User: An arginine on one helix of this target, a bacterial DNA-binding protein, meets several parts of a nanobody at once. What surrounds it?

Target sequence: MSKYNVLMIAETEELSLEEWERLRKELLEVRQVAQILNYSVSHIYRLIDEGRLLAFKRGGRWFISRSGLEEYLRHHVEKSA

Starting nanobody: QVQLQESGGGLVQAGGSLRLSCAASGSTLNINSGGWYRQAPGKQRELVAAILPSGGIPYANSVKGRFTISRDNAANTVYLQMNSLKPEDTAVYYCNVLILSLTLDLYSYWGQGTQVTVSS

In silico complex, binder last:
Amino acid sequence: MSKYNVLMIAETEELSLEEWERLRKELLEVRQVAQILNYSVSHIYRLIDEGRLLAFKRGGRWFISRSGLEEYLRHHVEKSA
Amino acid sequence: QVQLQESGGGLVQAGGSLRLSCAASGSTLNINSGGWYRQAPGKQRELVAAILPSGGIPYANSVKGRFTISRDNAANTVYLQMNSLKPEDTAVYYCNVLILSLTLDLYSYWGQGTQVTVSS
Repeated sequence: MSKYNVLMIAETEELSLEEWERLRKELLEVRQVAQILNYSVSHIYRLIDEGRLLAFKRGGRWFISRSGLEEYLRHHVEKSA
Repeated sequence: QVQLQESGGGLVQAGGSLRLSCAASGSTLNINSGGWYRQAPGKQRELVAAILPSGGIPYANSVKGRFTISRDNAANTVYLQMNSLKPEDTAVYYCNVLILSLTLDLYSYWGQGTQVTVSS
């Protein structure tokens, strides 16, 4: 099983309004996600490595899918309750 | 509630410059993404420039090389530096910011709009 669910984010060259709005709503920084989950940045990278958190890599940096984070929380929070 | 304060618009001659600012207040939440849109009379609102969390900066082709978007995260402010202005840039310019809450709700806020008029 792949350890990463990675989508290449091309350099934005020309975007329709719909494409731009989708990207603006989908991308999160790792530090932002760490704050939301109350985890360390290292823990976030481990979740990415384990394939548990959908992420994108661009320019040597990781970015988290907002929809992937929602999916993670849905399963993780429900199991913890 | 979050409020946006837009400023920097006005009347300028072709070839001139303006700097638009959009400051978010009323919340300590960080701007997830900032963008500038414009709408000329009789036309649909169009994207001018945006800052993505990844640092990607899409620009409309018509403004590439002339406009620069930037942000100051400490001030919760997004800027649009507009150089080499043309009459075709005349429009009402709107700031849009996306703020992500700790519960993953994504809130979209729009400024009231600021008029930019470029005379020939």

Expert: That is Arg24, numbering each chain sequentially rather than by an antibody scheme. It lies between the target's Trp20 and a loop carrying Lys25, Leu27 and Leu28. The binder covers this area with its three CDR loops and part of its framework. All structures here are predicted, and every verdict on binding is computed from their interfaces rather than measured.

User: The first variant changes the binder's glycine 34 to leucine. This CDR1 glycine only grazes the target's Arg24. What happens?

Expert: It scores below the starting design and has no reliable pose. There may be little room for a side chain here.

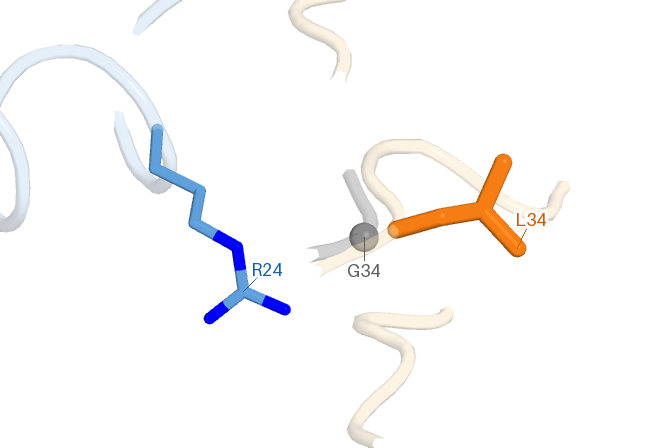
Glycine 34 to leucine beside Arg24, with the old side chain gray, the new one orange and target residues blue. The close-ups each come from a single predicted structure, whose polar contacts are dashed; the discussion ignores those that don't recur across predictions.

User: What about serine 54 to threonine in CDR2, where the serine rests on the target's Phe63?

Expert: It scores level with the start, so the edit is not kept. Threonine lies against the target's Leu27 and Arg58 instead, apparently an even trade.

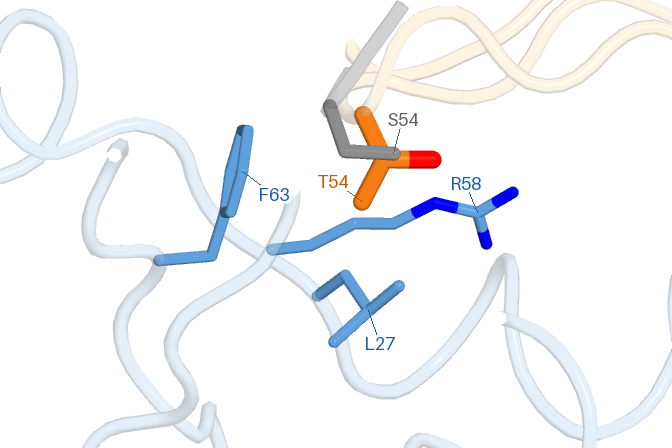
Serine 54 to threonine, with the target's Leu27, Arg58 and Phe63.

User: And glycine 56 to serine? That CDR2 glycine has no consistent contact with the target.

Expert: The variant underperforms in silico, and its placement is uncertain. Contacts don't explain this, though glycine may allow a loop shape that serine resists.

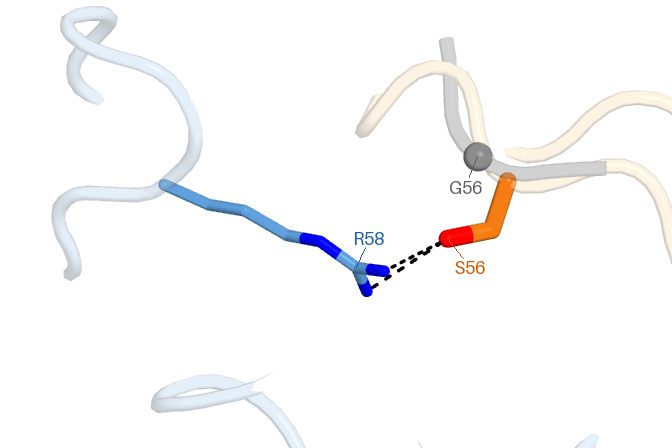
Glycine 56 to serine near the target's Arg58.

User: How does glycine 34 to asparagine do, at that spot skimming the target's Arg24?

Expert: It scores far below the start, again without a dependable pose. Since both a greasy and a polar replacement fare poorly, the position probably needs glycine's smallness or flexibility.

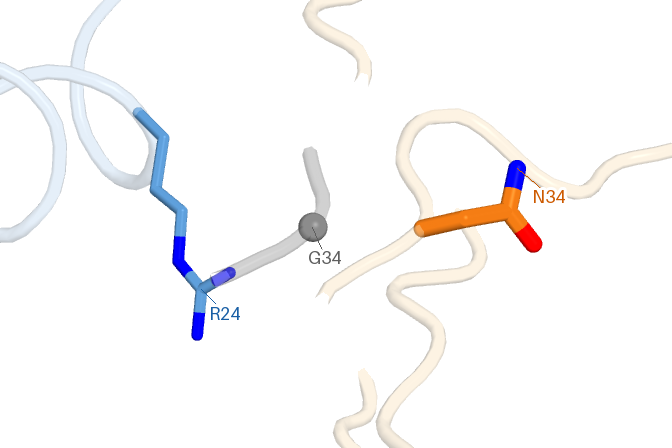
Glycine 34 to asparagine beside the target's Arg24.

User: In CDR3, serine 108 makes no lasting contact. What does serine 108 to aspartate do?

Expert: By the model, this variant is more likely to bind, and it becomes the best design so far. Asp108 forms salt bridges with the target's Arg24 and Lys25, and pairing an acid with these basic neighbors plausibly drives the gain. The pose also shifts: the binder's Ser33 settles on Trp20, while Ser33 and Tyr37 each give up a hydrogen bond to Arg24.

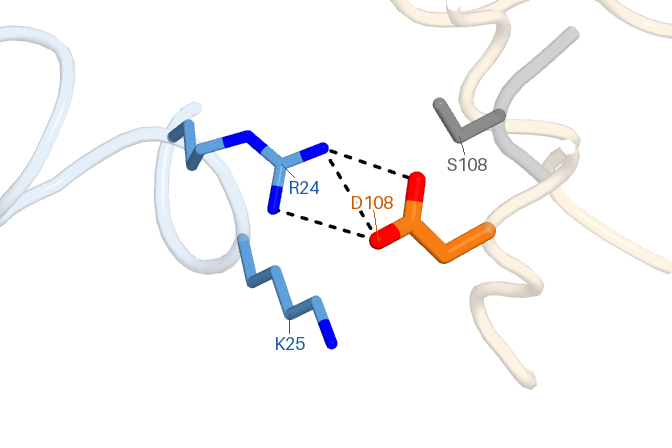
Serine 108 to aspartate, with the target's Arg24 and Lys25.

User: With Asp108 in place, what about proline 58 to alanine? The CDR2 proline sits against the target's Trp20.

Expert: It outperforms the best design so far in silico and is carried forward. Ala58 touches the target's Leu15, and the pose moves again. In CDR1, Leu29 now reaches the target's Gln32 and Gln35, and the backbone of Asn30 bonds to Gln32, although some contacts go, including Tyr37's bond to the target's Glu21. Removing the rigid ring may let the whole binder seat differently.

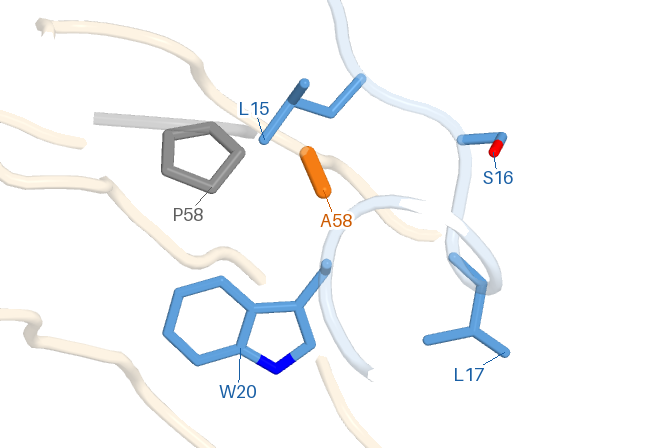
Proline 58 to alanine, with the target's Leu15, Leu17 and Trp20.

User: Alanine 50, also in CDR2, lies on the target's Trp20. How does alanine 50 to valine fare?

Expert: The model makes it much less likely to bind. Valine contacts the target's Arg24 instead, Ser33 comes off Trp20, and Leu29 loses both glutamines. A branched side chain probably crowds the space where the tryptophan ring fits.

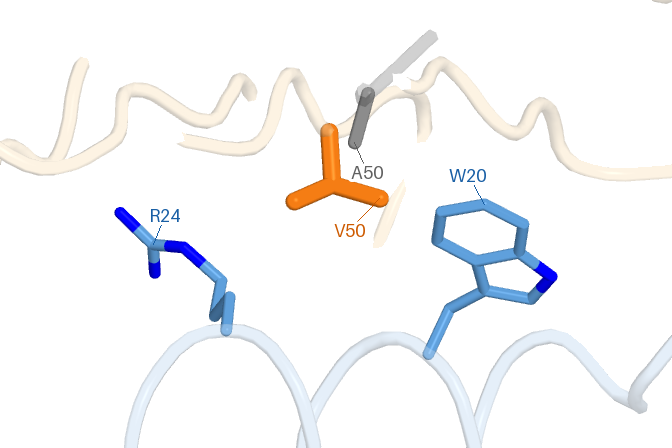
Alanine 50 to valine, with the target's Trp20 and Arg24.

User: What of leucine 106 to isoleucine? This CDR3 leucine touches the target's Lys25, Leu28 and Arg66.

Expert: That one scores below the best design so far. Isoleucine keeps Lys25 and Arg66 but misses Leu28, and the binder's Leu100 loses the target's Ile36. Branching closer to the backbone seems to fit this hydrophobic patch less well.

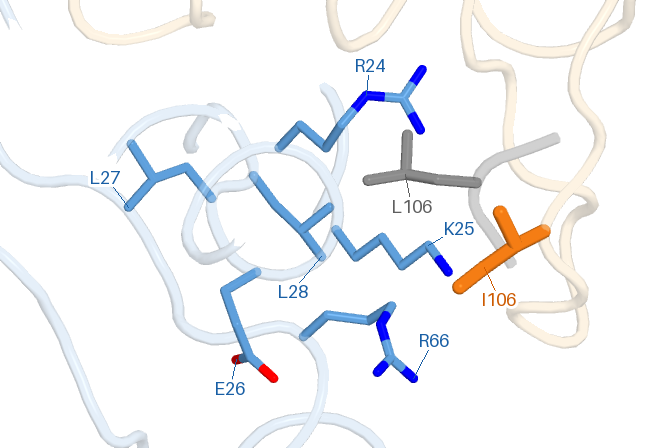
Leucine 106 to isoleucine, with the target's Lys25, Leu28 and Arg66.

User: And asparagine 30 to serine, where the binder's backbone hydrogen-bonds to the target's Gln32?

Expert: In silico, it underperforms. The backbone bond survives, but Leu29 slips off Gln32 and Ser33 off Trp20. Asparagine may help shape CDR1, though the residue's own contacts don't explain the drop.

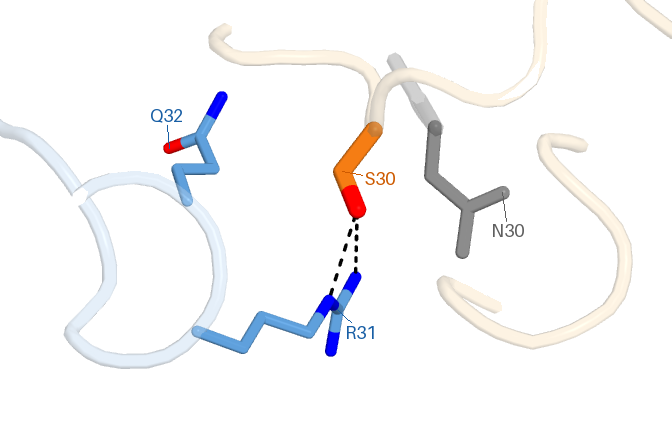
Asparagine 30 to serine, with the target's Arg31 and Gln32.

User: Serine 33 in CDR1 leans on the target's Trp20 and bonds to the backbone of Arg24. What follows from serine 33 to asparagine?

Expert: The variant falls far below the best design so far in score. Asparagine keeps the bond but lies against Arg24 rather than Trp20. Elsewhere the binder's Asn30, Pro53 and Leu106 lose contacts, suggesting that extra bulk at this central spot disturbs all three loops.

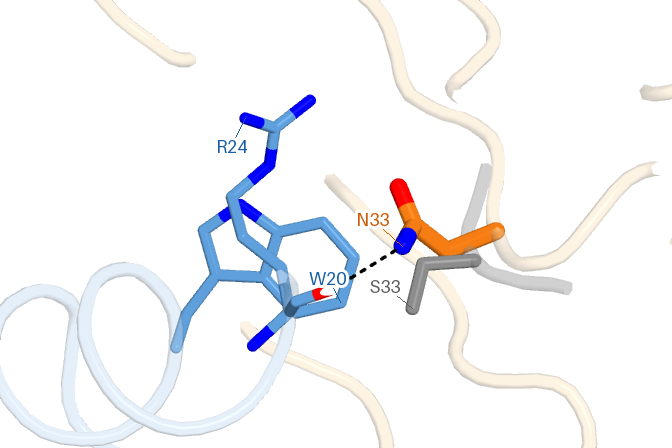
Serine 33 to asparagine, with the target's Trp20 and Arg24.

User: Serine 54 now touches the target's Arg58 and Phe63, with a backbone hydrogen bond to Arg58. What does serine 54 to threonine do in this setting?

Expert: This time it scores above the best design so far and joins Asp108 and Ala58. Threonine stays against both residues, though the backbone bond disappears, as does Ser33's bond to the Arg24 backbone. The contacts don't clearly explain the gain. The added methyl may fit better in the shifted pose, which would account for the same edit being neutral earlier.

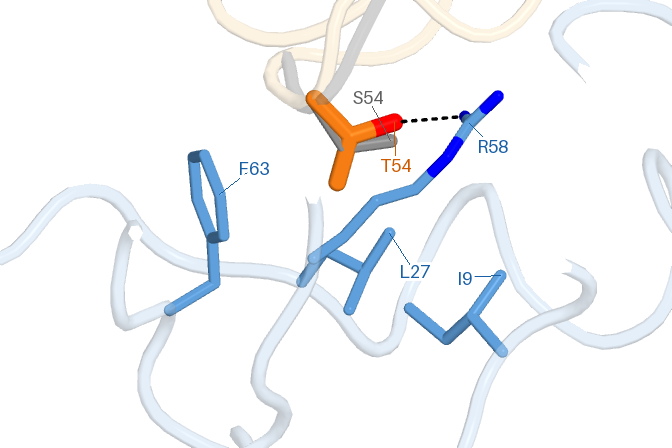
Serine 54 to threonine, with the target's Leu27, Arg58 and Phe63.

User: How about leucine 29 to isoleucine? The CDR1 leucine nestles against the target's Gln32, Gln35 and Ile36.

Expert: Binding becomes much less likely, by the model. Isoleucine makes no stable contact, and the binder's Tyr37 loses a hydrogen bond to Trp20. Leucine's shape seems necessary to reach this helix, so equal hydrophobicity is not enough.

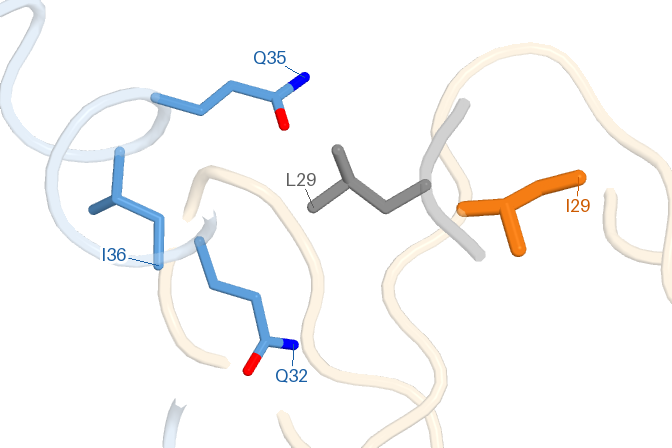
Leucine 29 to isoleucine, with the target's Gln32, Gln35 and Ile36.

User: Aspartate 108 has its salt bridges to the target's Arg24 and Lys25. What about aspartate 108 to glutamine?

Expert: It underperforms in silico by a wide margin. Glutamine merely brushes Arg24, and a new salt bridge between the binder's Arg71 and the target's Glu29 does not compensate. With neutral serine and glutamine both trailing aspartate, the negative charge is probably what counts.

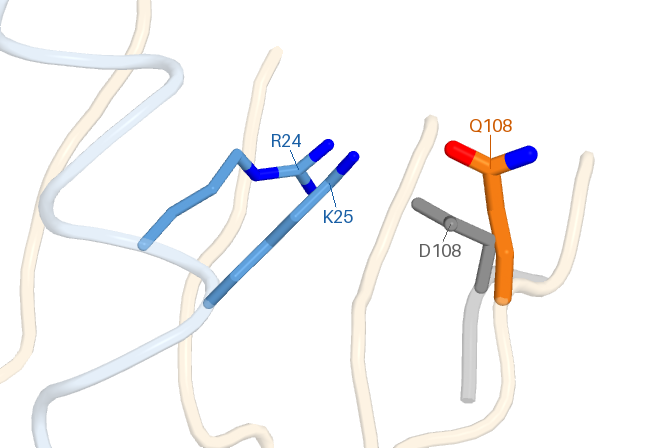
Aspartate 108 to glutamine, with the target's Arg24 and Lys25.

User: Asparagine 32 in CDR1 hydrogen-bonds to the backbone of the target's Leu27. How does asparagine 32 to lysine compare?

Expert: It scores far below the best design so far. Lysine keeps the bond and adds contact with the target's Lys25 and Leu28, but Leu29 loses Ile36 and Asn30's backbone loses Gln32. A long, positive side chain beside a basic patch may push CDR1 out of place.

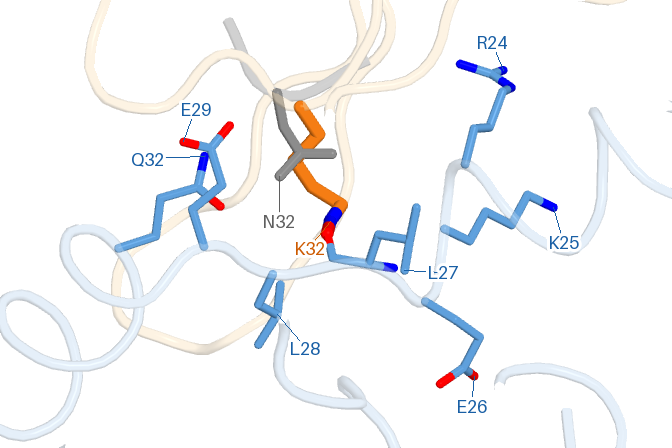
Asparagine 32 to lysine, with the target's Lys25, Leu27 and Leu28.

User: And threonine 54 to tryptophan, where threonine lies against the target's Arg58 and Phe63?

Expert: The model finds this variant far less likely to bind. Tryptophan reaches the target's Leu23, Leu27 and Phe63 but leaves Arg58, while CDR1 loses contacts with Ile36 and Trp20. The big ring may win local packing at the expense of the overall fit.

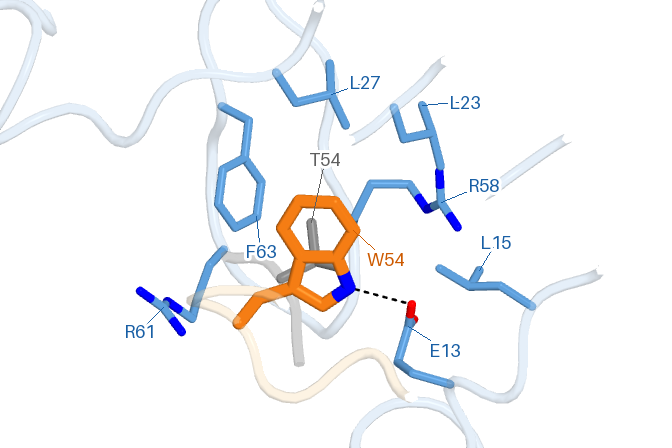
Threonine 54 to tryptophan, with the target's Leu23, Leu27, Arg58 and Phe63.

User: What about asparagine 32 to threonine, at the residue bonded to the target's Leu27 backbone?

Expert: It scores below the best design so far. Threonine loses that bond and only skims its surroundings, while Leu29 comes away from the target's Gln32 and Ile36. Given the lysine result, asparagine probably offers enough reach for the bond without extra length or charge.

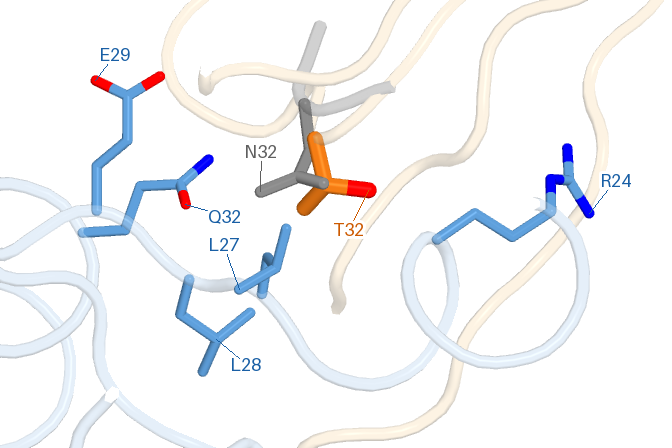
Asparagine 32 to threonine, with the target's Arg24, Leu27, Leu28 and Gln32.

User: Which design is best overall?

Expert: The one combining serine 108 to aspartate, proline 58 to alanine and serine 54 to threonine. It scores far above the start, with a moderately confident predicted interface.

Final nanobody: QVQLQESGGGLVQAGGSLRLSCAASGSTLNINSGGWYRQAPGKQRELVAAILPTGGIAYANSVKGRFTISRDNAANTVYLQMNSLKPEDTAVYYCNVLILSLTLDLYDYWGQGTQVTVSS

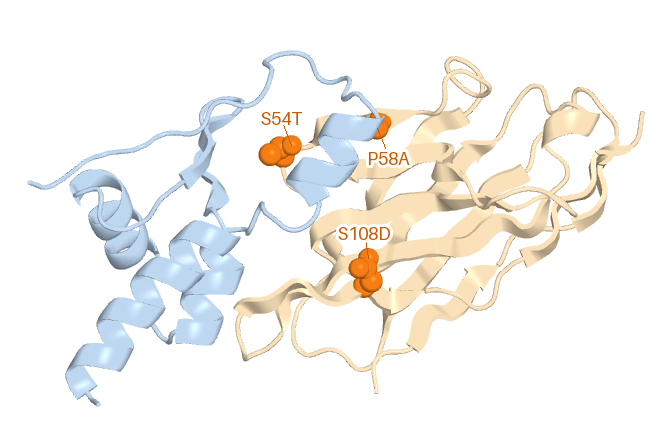
The final complex, with the target pale blue, the binder pale orange and side chains that differ from the start as orange spheres.

User: So what does this target want from a binder?

Expert: The predictions favor an acid at binder position 108, facing the target's Arg24 and Lys25. Around the target's Trp20 they favor small residues, Ser33 and Ala50, with glycine retained at 34 and 56. In CDR2, Ala58 suits the target's Leu15, and in the final pose Thr54 suits Arg58 and Phe63.

Leucine is preferred at binder position 29, against the helix bearing Gln32 and Ile36, and at 106, against Leu28. Asparagine is preferred at 30 and at 32, where it bonds to the target's Leu27 backbone. The binder's Leu52, Leu100 and Leu104 also supply hydrophobic contact, but no variant tests them.

The predictions argue against adding bulk near Trp20 and Arg24, swapping Leu29 or Leu106 for isoleucine, putting lysine at 32 or tryptophan at 54, and removing the charge at 108.